Mutating a minibinder against a bacterial sigma-70 family RNA polymerase sigma factor

The binder covers a mostly helical surface of a bacterial sigma-70 family RNA polymerase sigma factor, where methionine, leucine, isoleucine and aromatic side chains lie alongside several glutamates and arginines. The binder is a 75-residue minibinder. All structures and outcomes here are computed rather than measured, so every effect on binding is a prediction.

Target sequence: MNASDNHKDIRSDICDETLFSSLFTKYAKDLHDFLYYKYGERLNPQDKVQEAFIKLWENCGKVSPSKAKSYLFTVANNLMLNAVAHEKVVLKYQKLKPKSHTNEDPEFLMQENQYMKKLQTAIANLTEAQRTAFLLNRIEGKKHREIADMLGISTKAVEKRIYSALNKLREDIKEL

Starting binder sequence: MKKRKLEANKKKLKKYFGEDFDEFFEDPEEIYEEADGAKNGKEMFELLASLLKSGKINPEEFNKLLKRFIKYILK

Predicted structure:
């Protein structure tokens, strides 16, 4: 009916290369930090960030800009869940008796440090929600409001998760 | 002036690692310049790891500073 009303041809949708690039600049680091603190380094968070953005581009006509963040986080989380399942299968079938080795390099010494082990075990005993909020706040330095925006929850919920995480970690690492 | 920035770095590092942090190093000013811009727990842990990796602290000193780091992030 109204062909003269085509001012929407200057699109603000995700298929616009400029907008897509700005989404990458805006969210890639937050997405990486989310994946890293939820799943760790071993599952290649950076690769999953890249793949999530590729999937966003492939579906750019179906995802509104206002939903791009939640789409990216959902896709990346699902990619990580698939990688977790694959890692467990590979580890199960490749479980050979390791040979005894001494390694003096600093990365090995950090991994075998008793306090690092205690911290990593205590963090692993947190719920996923507690762990993610705690690490984003205390390791990445994100403020409660920033974490709430990243996770799509209230700041009160973030505060509760961090408080609960701290209490559990203090209990698990009493001897420090 | 660089003096003010350096003093802010010292104060922040001592929050994580203790007031006697300088005593771990032959040249503490070098460490404070290396830590320029370190502002969160990740960057403080990366600094601690780099000090062990470069040999500026030994494993025993790493243990002491790591325990202090852990205490601070659990505050």

In the starting model, binder helix 3 and the loop before it reach from target Ile139 and Glu140 to target Pro106 and Met110. Binder helix 4 runs past target Tyr115 and Leu176 and ends near target Phe134, Arg138 and Arg170. Every mutation is in the binder. Each variant is built on and compared with the current lead, the best design so far, which at first is the starting design.

1. G41P replaces a helix 3 glycine whose backbone hydrogen-bonds to the backbone of target Ile139. The variant ranks worse. Proline rests against target Arg138 and Ile139, and binder Leu52 and Leu66 gain contacts elsewhere, but the hydrogen bond disappears. Proline has no amide hydrogen to donate, and in this background that loss may outweigh the added packing.

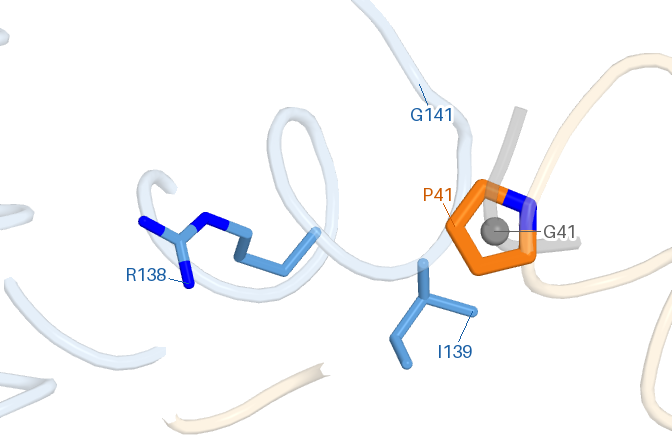
G41P beside target Arg138, Ile139 and Gly141, with the old residue in gray, the new one in orange and the target's residues in blue. The close-ups each come from a single predicted structure, whose polar contacts are dashed; the text counts only contacts that most of the models share.

2. I73Y alters a helix 4 isoleucine that lies against target Ile139 and hydrogen-bonds through its backbone to target Arg138. This variant ranks far lower and has no reliable placement on the target. A long aromatic side chain may not fit the space that suits compact isoleucine.

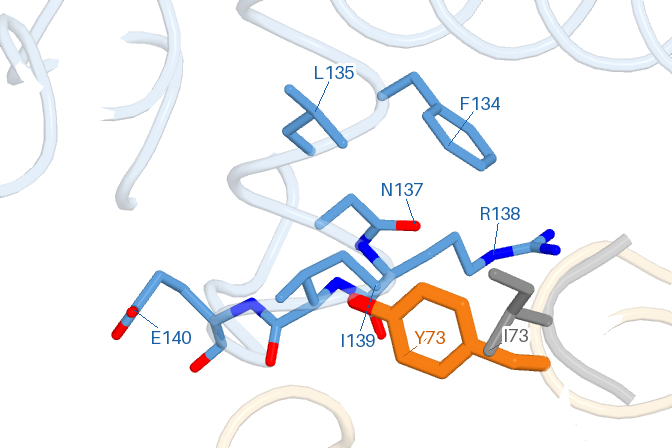
I73Y laid onto the earlier design's pose, near target Phe134, Arg138 and Ile139.

3. L74W changes the next helix 4 residue, a leucine that touches target Phe134 and Leu169 and makes a backbone hydrogen bond to target Arg170. The result ranks far worse, with no dependable binding arrangement. Tryptophan is also hydrophobic, so its size and rigidity are the likelier problem.

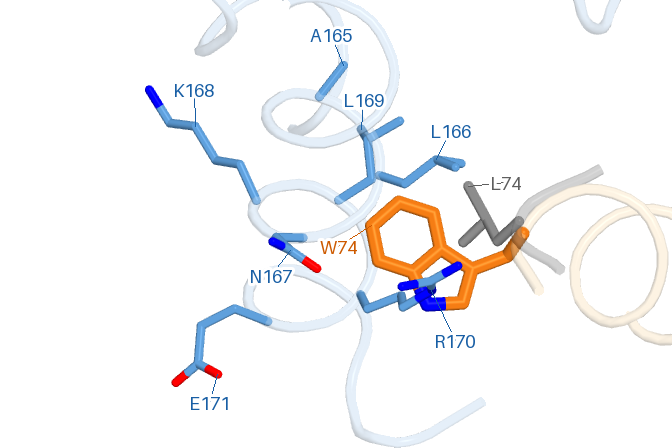
L74W overlaid on the earlier design's pose, with target Leu166, Leu169 and Arg170.

4. L74K puts lysine in place of the same leucine, next to target Phe134 and Leu169. It ranks far lower, and the complex cannot be modeled with confidence. A positive charge is probably costly among nonpolar side chains, especially with target Arg170 nearby.

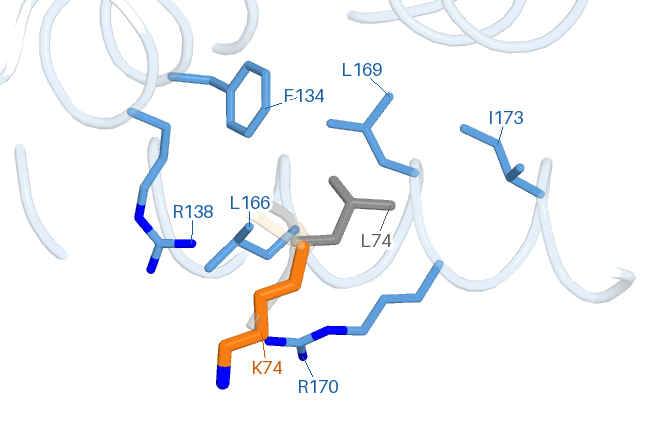
L74K set onto the earlier design's pose, among target Phe134, Arg138, Leu169 and Arg170.

5. A49I enlarges a helix 3 alanine that touches target Met110. The ranking is about the same, and the starting design stays the current lead. Isoleucine meets the same methionine and finds no new partner, which may be why the extra bulk adds little.

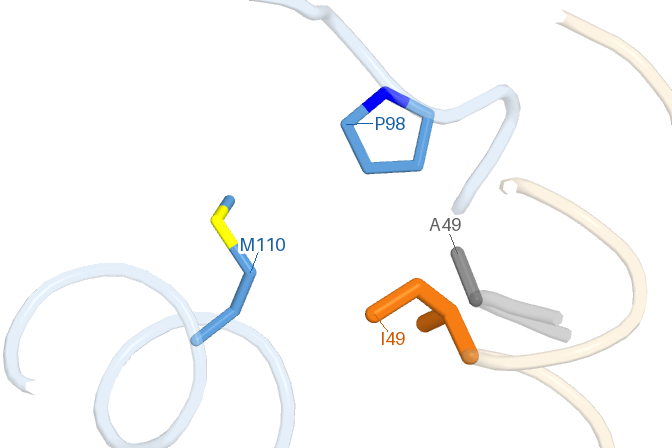
A49I with target Pro98 and Met110.

6. N63L+L74M changes two helix 4 residues. Binder Asn63 hydrogen-bonds to target Asn113 and leans on target Tyr115, while binder Leu74 contacts target Phe134, Leu169 and Arg170. The pair ranks far worse and yields no trustworthy pose. Leucine cannot make asparagine's side-chain hydrogen bond, and flexible methionine may fit less well than branched leucine, but the two effects cannot be separated.

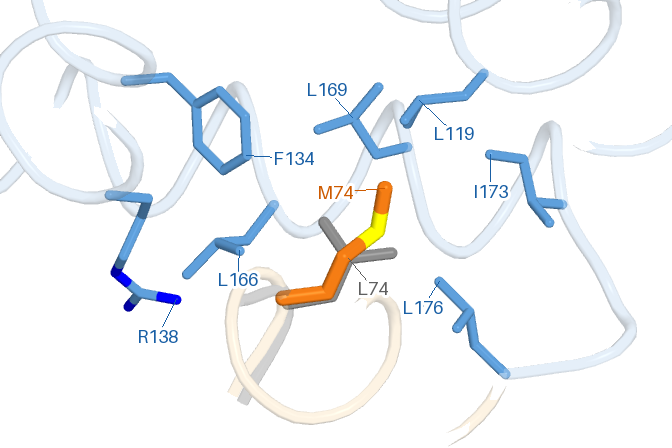
L74M among target Phe134, Leu166, Leu169 and Ile173.

7. K67R+I73D replaces, in helix 4, a lysine lying along target Tyr115 and Leu176 and the isoleucine that meets target Arg138 and Ile139. Against the current lead it ranks far lower, with its position on the target uncertain. Aspartate beside a nonpolar surface is the more suspect change chemically, although neither mutation is tested alone.

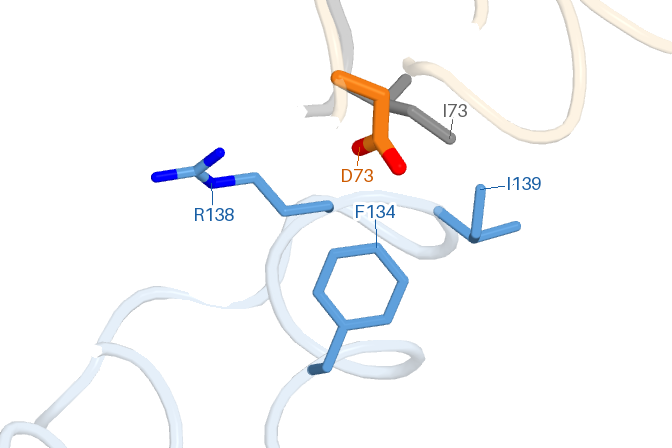
I73D superimposed on the earlier design's pose, beside target Phe134, Arg138 and Ile139.

8. N40T changes the loop residue just before helix 3, where asparagine touches target Glu140 and hydrogen-bonds to its backbone. The variant ranks better and becomes the current lead, so N40T is carried forward. Threonine gives up the hydrogen bond and sits against target Glu140 and Gly141. Its short, branched side chain may fit this spot more closely, or it may help cap the start of the helix, as threonine often does.

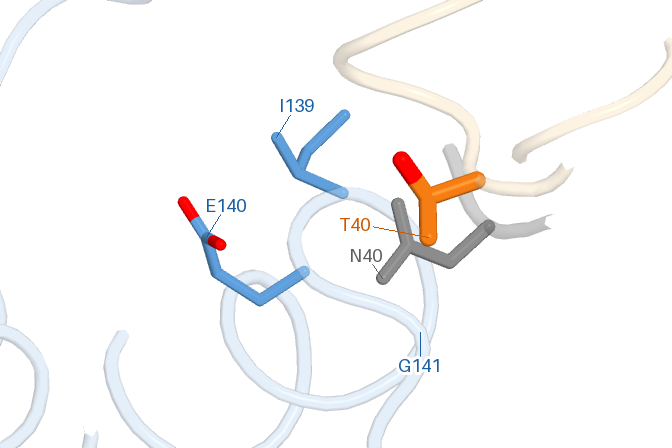
N40T next to target Ile139, Glu140 and Gly141.

9. G41S replaces the helix 3 glycine, which in the current lead only grazes target Arg138 and Ile139. The serine variant ranks lower. It hydrogen-bonds to the backbones of both target residues and touches Ile139, while binder Leu66 loses contact with target Tyr115. The local gains may come at the price of a shift along helix 4.

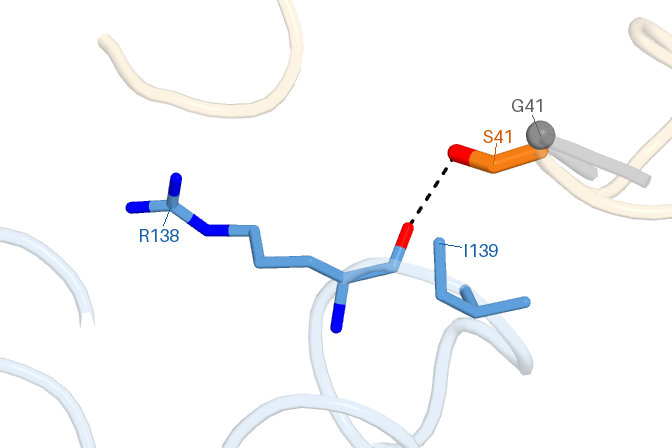
G41S facing target Arg138 and Ile139.

10. M44L swaps a helix 3 methionine that has no consistent contact with the target. The design ranks worse. Leucine makes no lasting contact either, so the interface does not explain the result; an effect on the binder's own packing is possible.

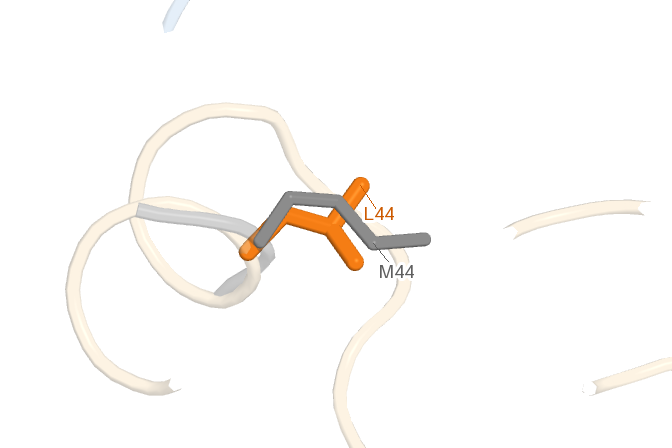
M44L, with no target residue near enough to be drawn.

11. G41P+L52Y changes two helix 3 positions. Binder Gly41 lightly brushes target Arg138 and Ile139, and binder Leu52 has no stable target contact in the current lead. The combination ranks higher, and both mutations join N40T in the current lead. Proline settles against target Arg138 and Ile139, while tyrosine reaches target Pro106 and Met110, both good partners for an aromatic ring. G41P alone ranks worse in variant 1, which makes tyrosine a plausible contributor. That variant lacks N40T, however, so neither mutation can be credited separately.

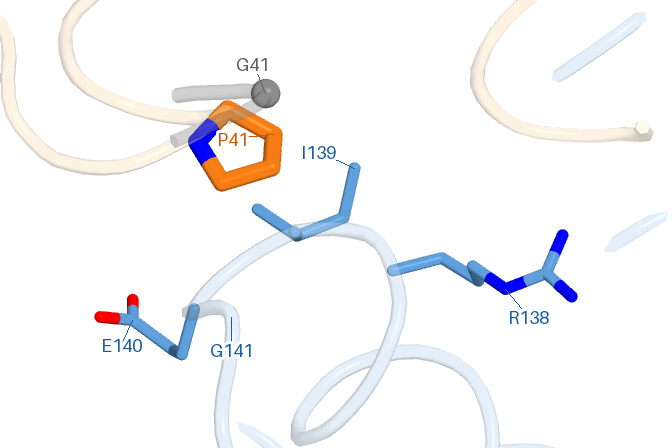
G41P alongside target Arg138, Ile139, Glu140 and Gly141.

12. F45P+I73V replaces a helix 3 phenylalanine resting on target Met116 and the helix 4 isoleucine, whose only steady contact is now its backbone hydrogen bond to target Arg138. Together they rank far worse. Proline touches target Met110 instead of Met116, while valine keeps the hydrogen bond and meets target Phe134 and Ile139. Other contacts rearrange: binder Tyr52, Phe62 and Lys67 gain interactions, but binder Thr40 leaves target Glu140 and binder Asn63 leaves target Tyr115. Losing the aromatic ring and placing proline within a helix may distort the interface, though a cost from valine cannot be excluded.

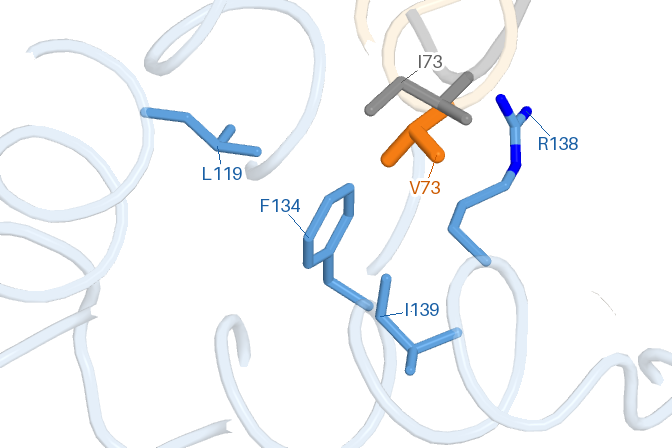
I73V near target Leu119, Phe134, Arg138 and Ile139.

13. K75F changes the binder's C-terminal residue, whose backbone hydrogen-bonds to target Arg138 and Arg170. The mutant ranks far lower. Phenylalanine lies against target Arg170, but both hydrogen bonds are gone. Packing by the ring seems a poor substitute for polar anchoring of the chain end.

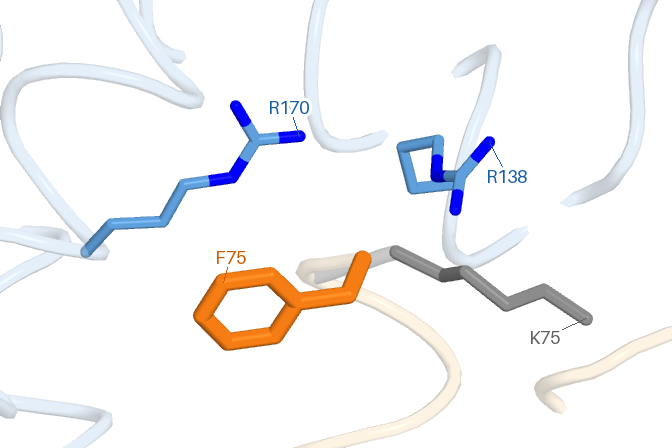
K75F with target Arg138 and Arg170.

14. I73F places phenylalanine at the helix 4 position where isoleucine's backbone bonds to target Arg138. It ranks far worse, and no convincing bound arrangement emerges. Since tyrosine behaves similarly in variant 2, the bulk of the ring is a likelier cause than tyrosine's hydroxyl group.

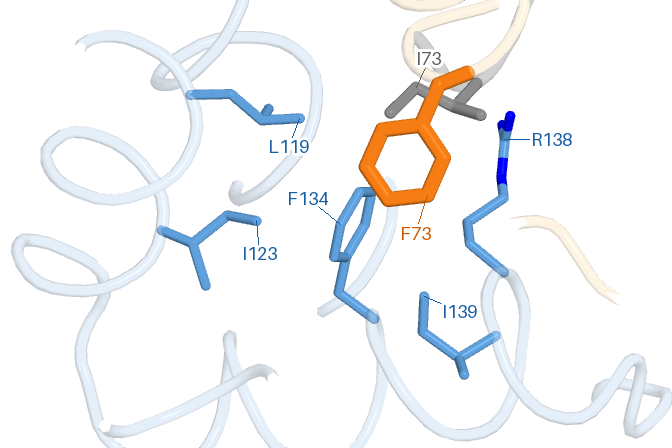
I73F among target Leu119, Ile123, Phe134, Arg138 and Ile139.

15. K53H replaces a helix 3 lysine that lies across target Pro106 and Met110 and forms a salt bridge with target Glu107. With histidine, the design ranks lower. Both packing contacts survive, but the salt bridge does not. Histidine is shorter and mostly neutral, so the missing charge pair probably accounts for the drop.

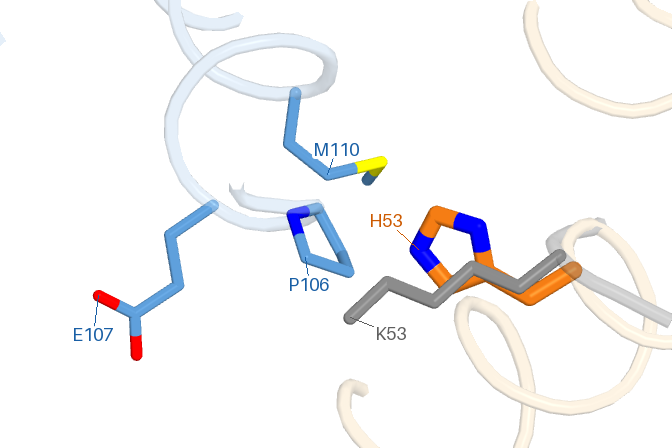
K53H beside target Pro106, Glu107 and Met110.

16. L74Y substitutes the helix 4 leucine that nestles against target Phe134 and Leu169, its backbone bonded to target Arg170. The variant ranks far worse and cannot be placed reliably. Taken with the other changes at this position, that suggests a site that prefers leucine's size and shape as well as its nonpolar character.

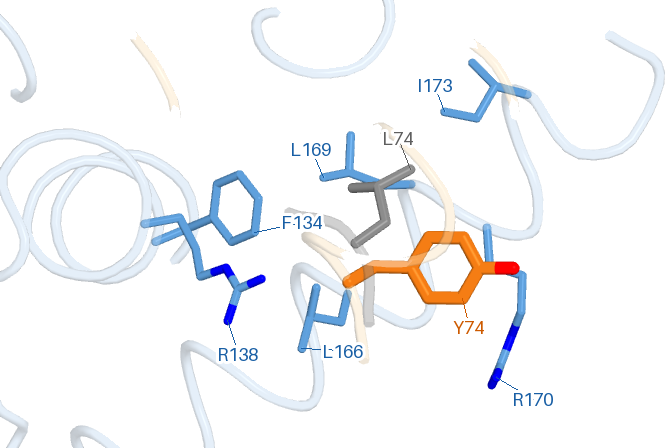
L74Y near target Phe134, Leu166, Leu169 and Arg170.

17. K42R changes a helix 3 lysine that touches target Ile139, shares a backbone hydrogen bond with it and forms a salt bridge with target Glu140. Arginine ranks better, and K42R is added to the current lead. All those interactions persist, although the new side chain comes close to the like charge of target Lys29. The contacts alone do not explain the gain; arginine's broad guanidinium group may pair more favorably with the glutamate.

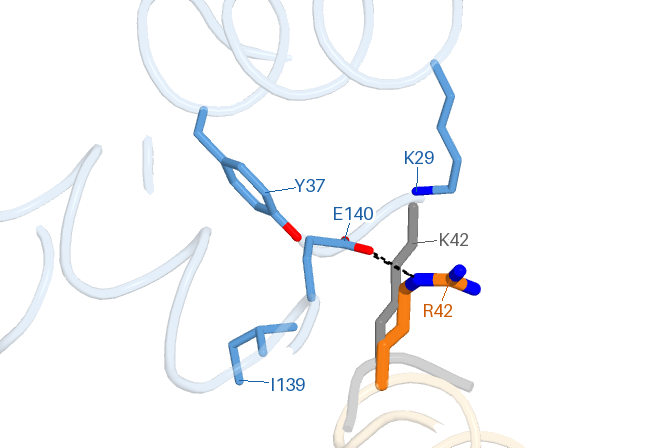
K42R with target Lys29, Tyr37, Ile139 and Glu140.

18. R42K+A49V restores lysine where arginine engages target Ile139 and Glu140 near target Lys29, and enlarges the helix 3 alanine that touches target Met110. This pair ranks lower, leaving the current lead in place. Lysine keeps the interactions with Ile139 and Glu140, and valine still meets Met110, but binder Tyr52 loses its contact with that methionine. Variant 17 suggests that the return to lysine explains at least part of the drop, while valine's share is unclear.

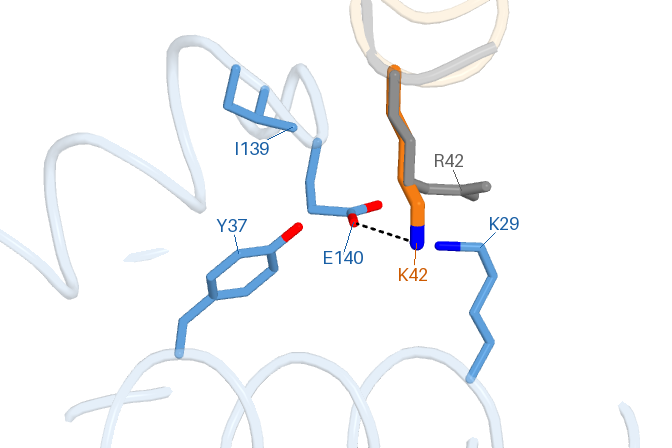
R42K near target Lys29, Tyr37, Ile139 and Glu140.

The best design overall is variant 17, which carries N40T+G41P+K42R+L52Y. It ranks far better than the starting design, and its interface is predicted with confidence.

Final binder sequence: MKKRKLEANKKKLKKYFGEDFDEFFEDPEEIYEEADGAKTPREMFELLASLYKSGKINPEEFNKLLKRFIKYILK

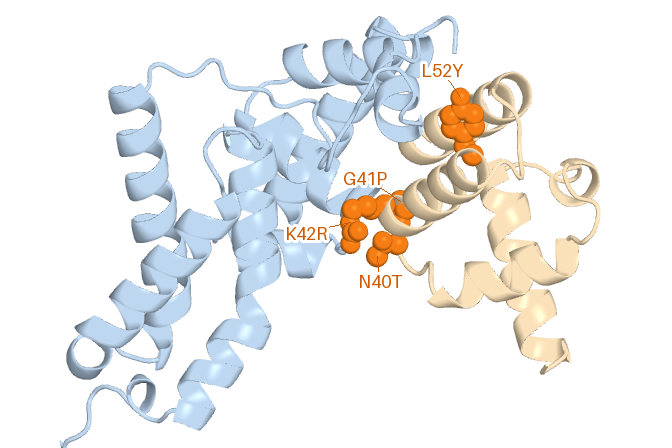
The whole final complex, with the target in pale blue, the binder in pale orange and the side chains that differ from the start as orange spheres.

For this target, the predictions favor a helix 4 that ends in medium-sized aliphatic side chains. Binder Leu74 sits against target Phe134 and Leu169, with binder Ile73 beside it, and the backbone of binder residues 73 to 75 hydrogen-bonds to target Arg138 and Arg170. Every variant that alters this stretch ranks far worse, though some carry a second mutation. Binder Phe45, Leu66 and Ile70 cover the nonpolar patch formed by target Tyr115, Met116 and Leu119, but their individual importance is untested.

Along helix 3, the predictions favor positive side chains that reach the target's glutamates: arginine at binder position 42 for Glu140, and lysine at 53 for Glu107. They also favor threonine at binder position 40 and, in that background, proline at 41 together with a tyrosine at 52 that covers target Pro106 and Met110. Alanine is enough at binder position 49.

The models argue against aromatic rings at binder positions 73 to 75, lysine at 74, serine at 41, leucine at 44 and histidine at 53. Aspartate at 73 and proline at 45 also look risky, although each appears only in a pair. Added contacts do not guarantee better predicted binding, particularly when existing hydrogen bonds or packing are lost in exchange.